Side-chain preferences of a nanobody designed against a DUF1330 protein

The target was a DUF1330 domain-containing protein from Gammaproteobacteria.

Target sequence: MAAYLLIQATIEDMAAFKRYTAVVPQLVQKYGGQYVVMESNHVLLEGKHKPGSVVLSTWPDEAAAQKFWQSDEYSAAKQLRHGSGKFHVMLLHSLGA

Starting nanobody sequence: EVQLVESGGGLVQPGGSLTLSCAASGFTIDDYLMAWYRQAPGKKRELVAGITDDGYTFYADSVKGRFTISRDNAKNSVYLQMNSLRAEDTAVYYCAATDLREENFFFLKRYWGQGTLVTVSS

In silico complex, binder last:
């Protein structure tokens, strides 16, 4: 059953965040993920929620997403964004098919 | 013309050491994230170590404490000191450079070297 990682971020140090984005896309591909959305200027249709960056990736299943998230490689890459902003990361499941 | 040329690979016994070098030409590495990746036969390429433009280093857990990445911007070069080598470190090692000057941080330009073979065997 397909899984998704949704990242909502407010970036406070763009240089630090850029170093993270220099490494992570290759790791996503390696672990079977695929980016669906990478958005830095979303259109707000209702409410006051205001993340500066929204990233959505799709994964063949939760196990693949968790393998990526817990990997040595991602752990190392994640340190690059430490202190660069505020991040909310959610693992989501498809409704089916 | 942009090039990354790796050297220093070879055959080494378990527990031995090697130093890999990566010389860049056609650009200066000052504003680049430099990294080493490796690919063993039948496996996907994996990140081994990296060093940011401002000198912060990061490592895969499997090599942490054994490998050290460094950069010398004056010589336009990056190094990987590999100590306490194990059979599982056998792979082709690739140098990579990612341009950090690009304003669109989702689509950064990256260059790859041709690779240098490291074989750890008795």
């Amino acid at each position: 059953m397909a899984a998704y990682l949704l990242i909502q971020a407010t970036i406070e140090d763009m240089a630090a965040f850029k170093r993270y984005t220099a490494v992570v896309p290759q790791l996503v591909q390696k672990y079977g993920g695929q980016y669906v959305v990478m958005e830095s200027n979303h259109v707000l249709l209702e409410g006051k929620h205001k993340p500066g960056s929204v990233v959505l990736s799709t994964w063949p299943d939760e196990a693949a997403a968790q393998k990526f998230w817990q990997s040595d490689e991602y752990s190392a890459a994640k340190q690059l964004r430490h202190g660069s902003g505020k991040f909310h990361v959610m693992l989501l499941h498809s409704l089916g098919a | 013309e942009v090039q990354l040329v790796e050297s220093g690979g070879g055959l080494v016994q378990p527990g031995g050491s090697l130093t890999l070098s990566c010389a860049a030409s056609g650009f200066t590495i000052d504003d680049y994230l430099m990294a080493w990746y490796r690919q063993a036969p039948g496996k996907k390429r994996e990140l081994v170590a990296g060093i940011t433009d401002d000198g912060y280093t990061f490592y895969a857990d499997s090599v942490k404490g054994r490998f050290t990445i460094s950069r010398d911007n004056a010589k336009n070069s990056v190094y990987l000191q590999m100590n306490s080598l194990r059979a599982e470190d056998t792979a082709v090692y690739y140098c990579a450079a990612t341009d950090l000057r690009e304003e669109n941080f989702f689509f950064l330009k990256r260059y790859w070297g041709q690779g240098t073979l490291v074989t750890v065997s008795s």

All structures and effects on binding described here were computed, and none was observed in an experiment.

1. The first candidate carried proline in place of Phe105, in the binder's CDR3 (numbered sequentially along the chain). The modelled interface improved greatly, and this design became the incumbent. Phenylalanine had rested against target Met14, Phe17 and Lys18, with a backbone hydrogen bond to target Thr21. Proline gave up only Lys18, while binder Phe106 gained contact with target Phe17 and binder Leu33 with target Ala22. Binder Phe58 and Arg110 stopped packing against target Ala76 and Gln26, respectively. Proline restricts the backbone, so it may have favored a loop shape that seated its aromatic neighbor well.

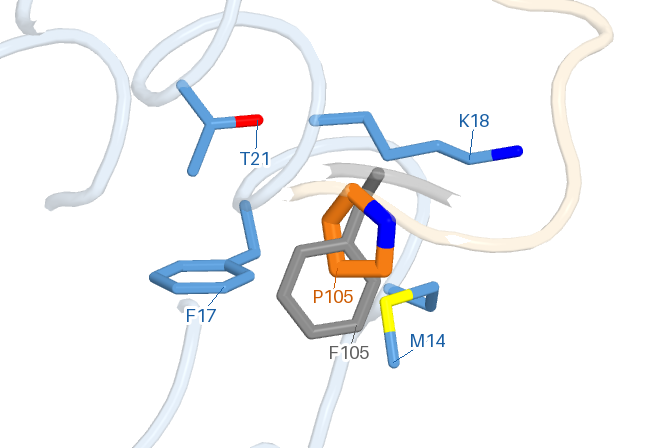
Proline (orange) in place of binder Phe105 (gray), with target Met14, Phe17, Lys18 and Thr21 in blue. Dashes in these pictures mark polar contacts in a single prediction; the text counts only contacts that most of the models share.

2. With phenylalanine in place of Arg110, also in CDR3, the binder was far less likely to bind, by the model. Arginine had donated hydrogen bonds to target Gln26 and to the backbone of target Ala22. The candidate could not be placed reliably on the target, so its contacts were unknown. A rigid ring with no hydrogen-bond donor plausibly made a poor partner for those polar groups.

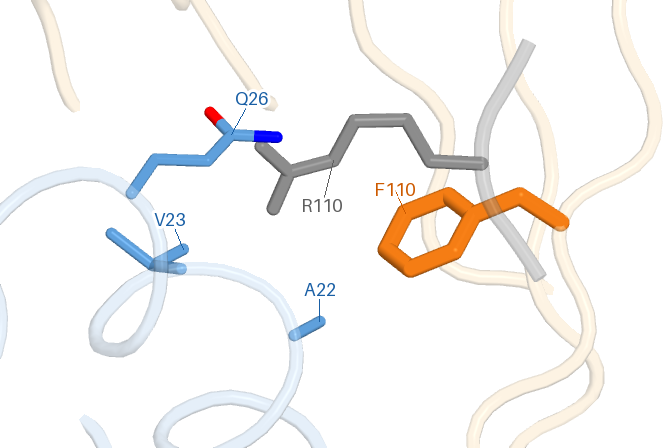
Phenylalanine in place of binder Arg110, with target Ala22, Val23 and Gln26.

3. Lysine in place of Arg110 gave a higher predicted affinity, and the mutation joined Pro105 in the incumbent. Lysine kept the hydrogen bond to the backbone of target Ala22 but dropped the one to target Gln26. The contacts alone did not explain the gain, though a slimmer, flexible cation may have fitted more easily beside the target helix.

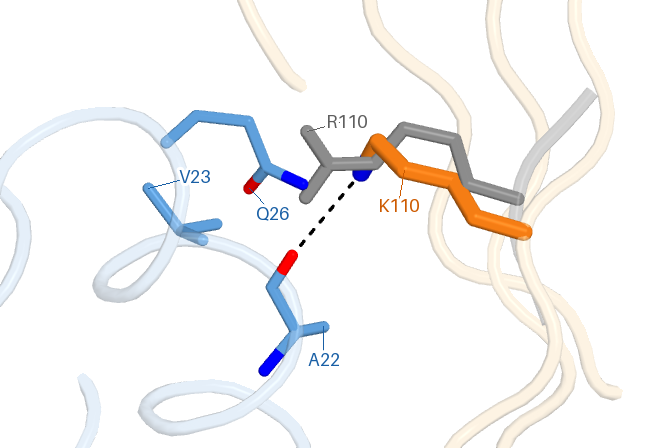
Lysine in place of binder Arg110, with target Ala22, Val23 and Gln26.

4. Valine in place of Thr98, in CDR3, left predicted affinity essentially unchanged, and the incumbent stood. These side chains have nearly the same shape, and both lay against target Ala22, suggesting that the threonine hydroxyl contributed little. Binder Lys110 lost its hydrogen bond to the backbone of that alanine at no evident net cost.

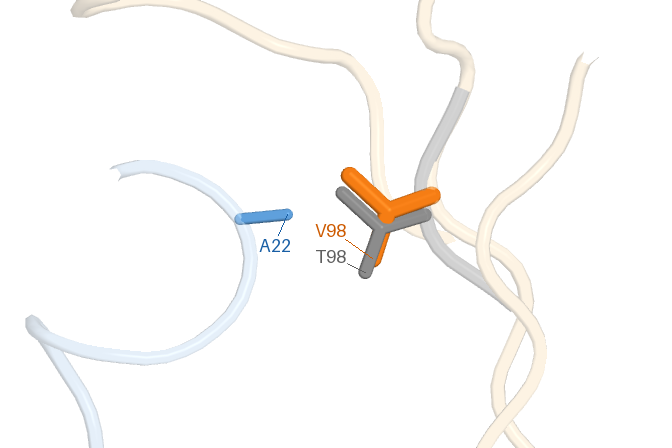
Valine in place of binder Thr98, beside target Ala22.

5. In CDR2, asparagine in place of Asp53 made the modelled interface deteriorate, and it was not kept. Aspartate had formed a salt bridge with target Arg19, which asparagine only grazed. Binder Leu100 also lost contact with that arginine, binder Leu33 left target Ala22, and binder Phe106 exchanged target Glu39 for Thr21. Since asparagine is about the size of aspartate but neutral, the missing charge was the likeliest cause.

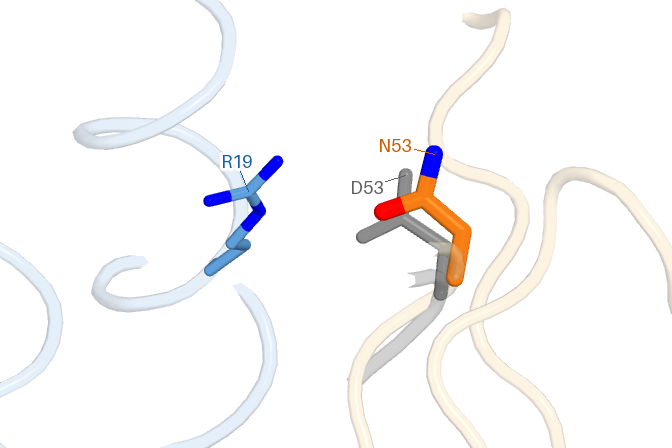
Asparagine in place of binder Asp53, beside target Arg19.

6. The candidate with leucine in place of Pro105 had a lower predicted affinity than the incumbent. Leucine preserved the contacts with target Met14, Phe17 and Thr21 and added target Lys18, while binder Phe107 reached target Met38. However, binder Phe106 lost target Glu39 and Ser53. The added contacts apparently did not compensate for disturbing this neighbor or freeing the backbone.

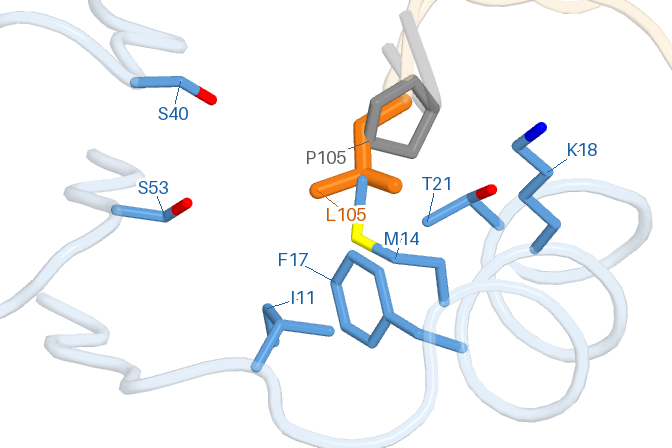
Leucine in place of binder Pro105, with target residues including Met14, Phe17, Lys18 and Thr21.

7. Tyrosine in place of Leu108, in CDR3, made binding much less likely in the model, and leucine stayed. Leucine had lain against target Lys18 and Ala22, one helical turn apart. No dependable arrangement of the complex emerged with tyrosine. Its long, rigid ring may have been too large for a position so close to the helix.

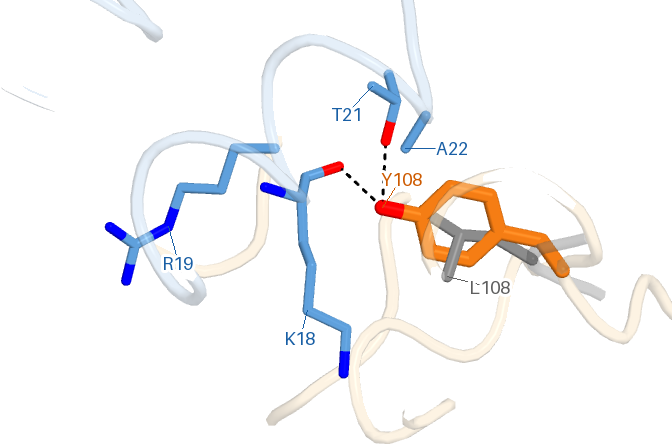
Tyrosine in place of binder Leu108, with target Lys18, Arg19, Thr21 and Ala22.

8. With serine in place of Glu102, in CDR3, the modelled interface held level, and the mutation was not carried forward. Both residues made a backbone hydrogen bond to target Lys18. A main-chain interaction can survive a change of side chain, which probably explained why glutamate's length and charge were dispensable.

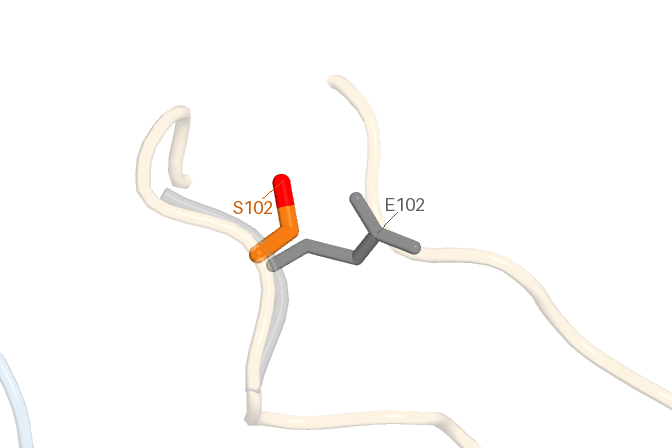
Serine in place of binder Glu102, with no target residue near enough to be drawn.

9. Phenylalanine in place of Thr98 lowered predicted affinity, so the binder kept threonine. The ring still touched target Ala22, but binder Leu33 lost its contact with that alanine, and binder Lys110 lost its hydrogen bond to the alanine's backbone. Valine had cost the same hydrogen bond without penalty, so crowding by the larger ring was the more plausible explanation.

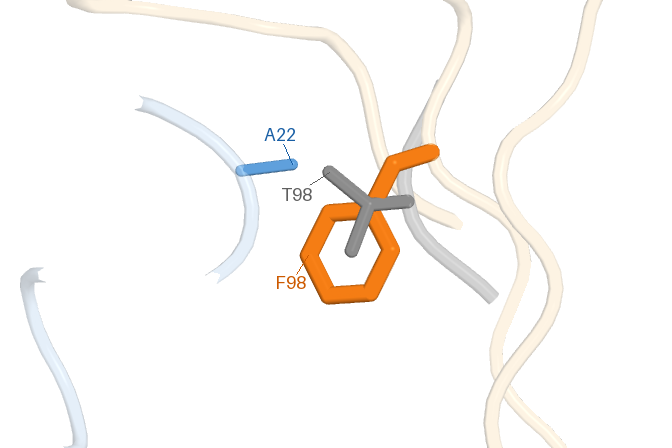
Phenylalanine in place of binder Thr98, beside target Ala22.

10. Phenylalanine in place of Pro105 restored the binder's starting residue, now alongside Lys110, and the modelled interface deteriorated sharply. Phenylalanine kept proline's contacts and added target Lys18, but binder Phe106 came away from target Phe17 and Ser53. As with leucine, a larger residue touched more of the target while its neighbor touched less. Proline remained in the incumbent.

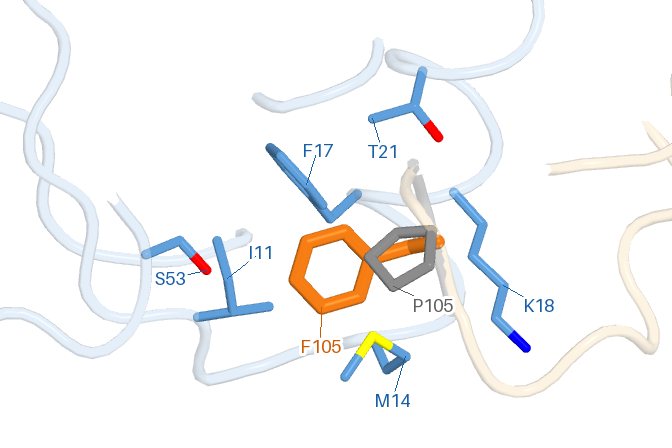
Phenylalanine in place of binder Pro105, with target residues including Met14, Phe17, Lys18 and Ser53.

11. Histidine in place of Leu100, in CDR3, gave a far lower predicted affinity and was set aside. Leucine had nestled against target Lys18 and Arg19 and made a backbone hydrogen bond to the lysine. With histidine, the model found no trustworthy binding position. Lysine and arginine have hydrocarbon stems beneath their charged tips, and these may have suited leucine better than a polar ring.

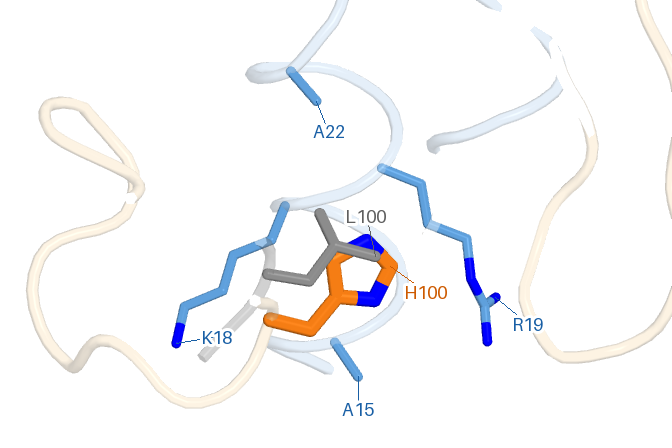
Histidine in place of binder Leu100, with target Ala15, Lys18, Arg19 and Ala22.

12. A candidate with valine in place of Tyr56, in CDR2, was about as likely to bind as the incumbent, by the model, and did not replace it. Tyrosine had leaned on target Leu80, whereas the shorter valine made no consistent contact with the target. That hydrophobic contact therefore seemed to contribute little.

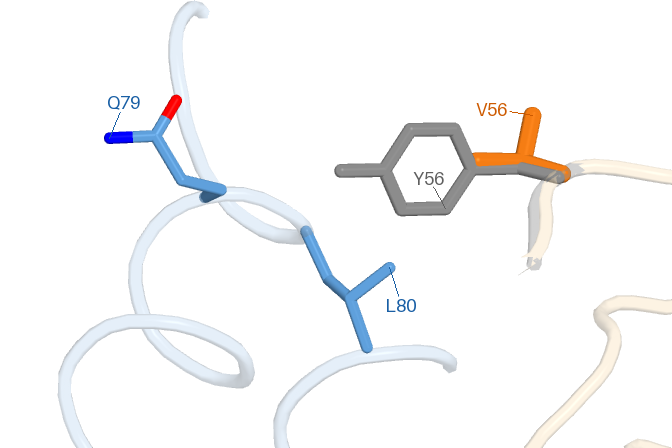
Valine in place of binder Tyr56, with target Gln79 and Leu80.

13. With phenylalanine in place of Leu100, the binder was much less likely to bind, by the model, and the incumbent stood. Leucine's contacts with target Lys18 and Arg19 gave way to a complex too uncertain to interpret. Because phenylalanine is hydrophobic, polarity alone could not account for both this result and the histidine one. A flat ring probably fitted poorly where a branched chain had sat.

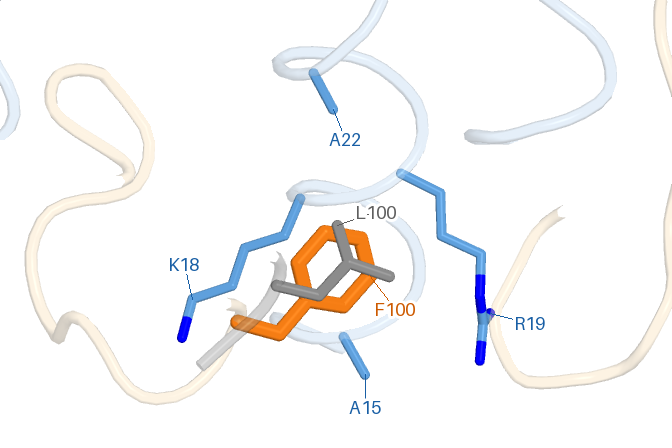
Phenylalanine in place of binder Leu100, with target Ala15, Lys18, Arg19 and Ala22.

14. Asparagine in place of Pro105 caused a large deterioration in the modelled interface and was dropped. It retained target Met14 and the backbone hydrogen bond to target Thr21, but lost target Phe17. Binder Leu100 also lost its backbone hydrogen bond to target Lys18, although binder Phe107 gained target Met38. Asparagine offered neither proline's nonpolar surface nor its backbone restraint, and both may have mattered.

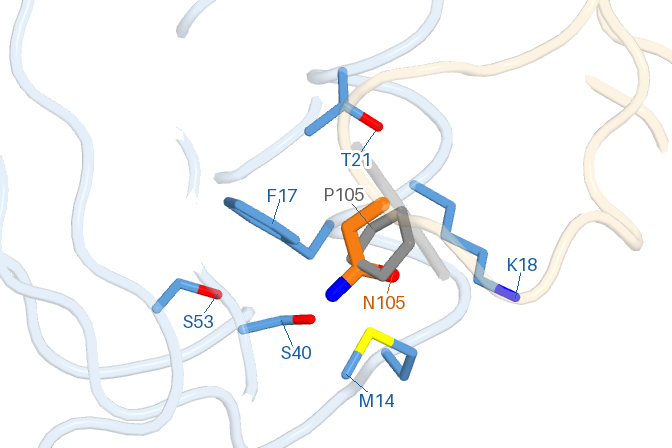
Asparagine in place of binder Pro105, with target residues including Met14, Phe17, Lys18 and Thr21.

15. In CDR1, phenylalanine in place of Leu33 gave a much higher predicted affinity, and this candidate became the incumbent. Leucine had touched target Arg19, Ala22 and Val23, while the ring touched only the latter two. Binder Asp54 gained packing against target Arg19, and the binder's framework met target Gln26 through Leu47 and a backbone hydrogen bond from Arg45. The salt bridge between binder Glu46 and target Lys30 disappeared, as did the packing of binder Phe58 and Asp61 against target Leu80 and Asp72, respectively. The ring may have covered the small nonpolar side chains better, but its direct contribution could not be separated from this wider resettling.

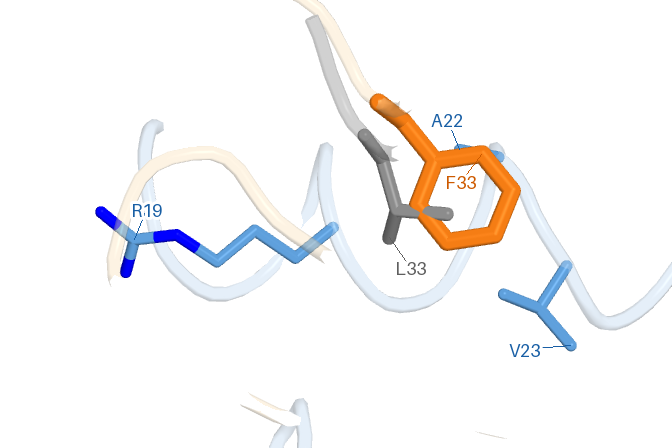
Phenylalanine in place of binder Leu33, with target Arg19, Ala22 and Val23.

16. Glutamate in place of Leu100 left the binder's predicted affinity far below the new incumbent's. Leucine had contacted target Lys18 and Arg19, so a negative charge might have seemed complementary, yet the model settled on no reliable complex. Together with histidine and phenylalanine, this suggested that the site needed an aliphatic shape more than an opposite charge.

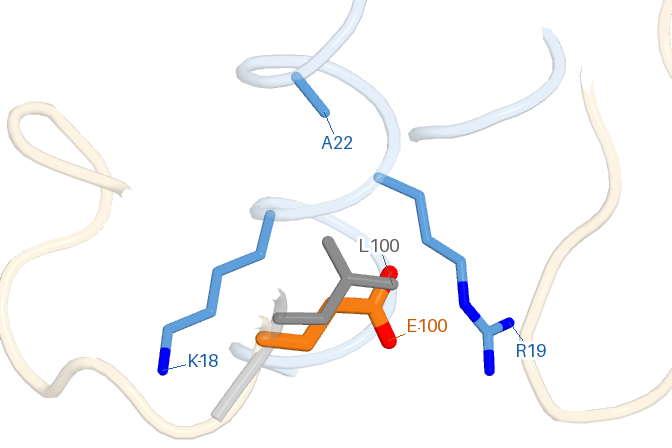
Glutamate in place of binder Leu100, with target Lys18, Arg19 and Ala22.

17. Methionine in place of Leu108 made no appreciable difference to predicted affinity and was not adopted. It kept the contacts with target Lys18 and Ala22 and added target Thr21. Binder Phe58 gained target Ala76, while binder Arg45 lost its backbone hydrogen bond to target Gln26. Unlike tyrosine, a flexible nonpolar chain of roughly leucine's size appeared to fit.

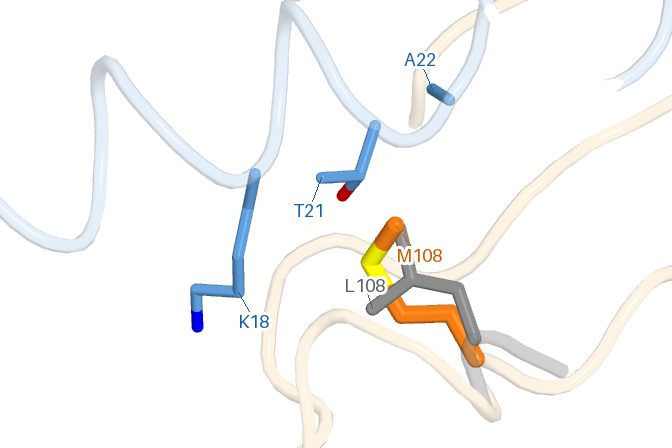
Methionine in place of binder Leu108, with target Lys18, Thr21 and Ala22.

The best design overall was candidate 15, which combined phenylalanine in place of Leu33, proline in place of Phe105 and lysine in place of Arg110. Its predicted affinity was far higher than the starting nanobody's, and its interface was modelled with confidence.

Final nanobody sequence: EVQLVESGGGLVQPGGSLTLSCAASGFTIDDYFMAWYRQAPGKKRELVAGITDDGYTFYADSVKGRFTISRDNAKNSVYLQMNSLRAEDTAVYYCAATDLREENPFFLKKYWGQGTLVTVSS

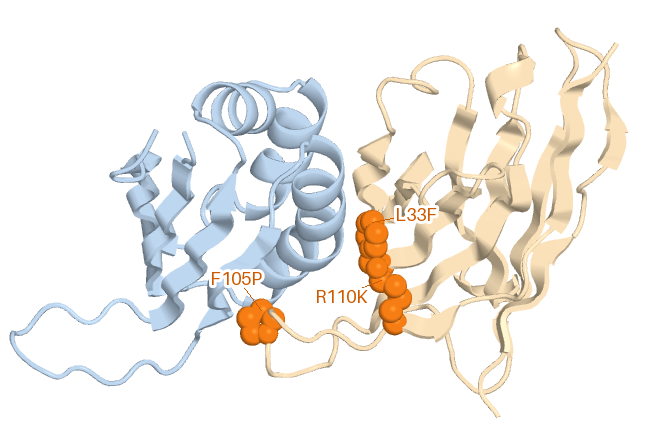
The whole final complex, with the target in pale blue, the binder in pale orange and the side chains that differ from the start as orange spheres.

Taken together, the predictions favored a binder that covered the target's helical surface from Met14 to Gln26 with closely fitting, mostly nonpolar side chains. Binder position 33 preferred phenylalanine to leucine over target Ala22 and Val23. Position 100 favored leucine against target Lys18 and Arg19, and position 108 accepted leucine or methionine against target Lys18 and Ala22. Position 105 did best as proline, beside binder Phe106, which spanned target Phe17 and the target strands bearing Met38, Ser53 and Val55.

Among the binder's charged residues, the model favored aspartate at 53, which joined Asp54 in pairing with target Arg19, and lysine at 110, although that lysine showed no steady target contact in the final complex. Binder positions 56 and 102 tolerated smaller side chains, and 98 accepted threonine or valine. The predictions argued against aromatic rings at binder positions 98, 100, 105, 108 and 110, against glutamate at 100, against neutralizing Asp53, and against each replacement tried for Pro105.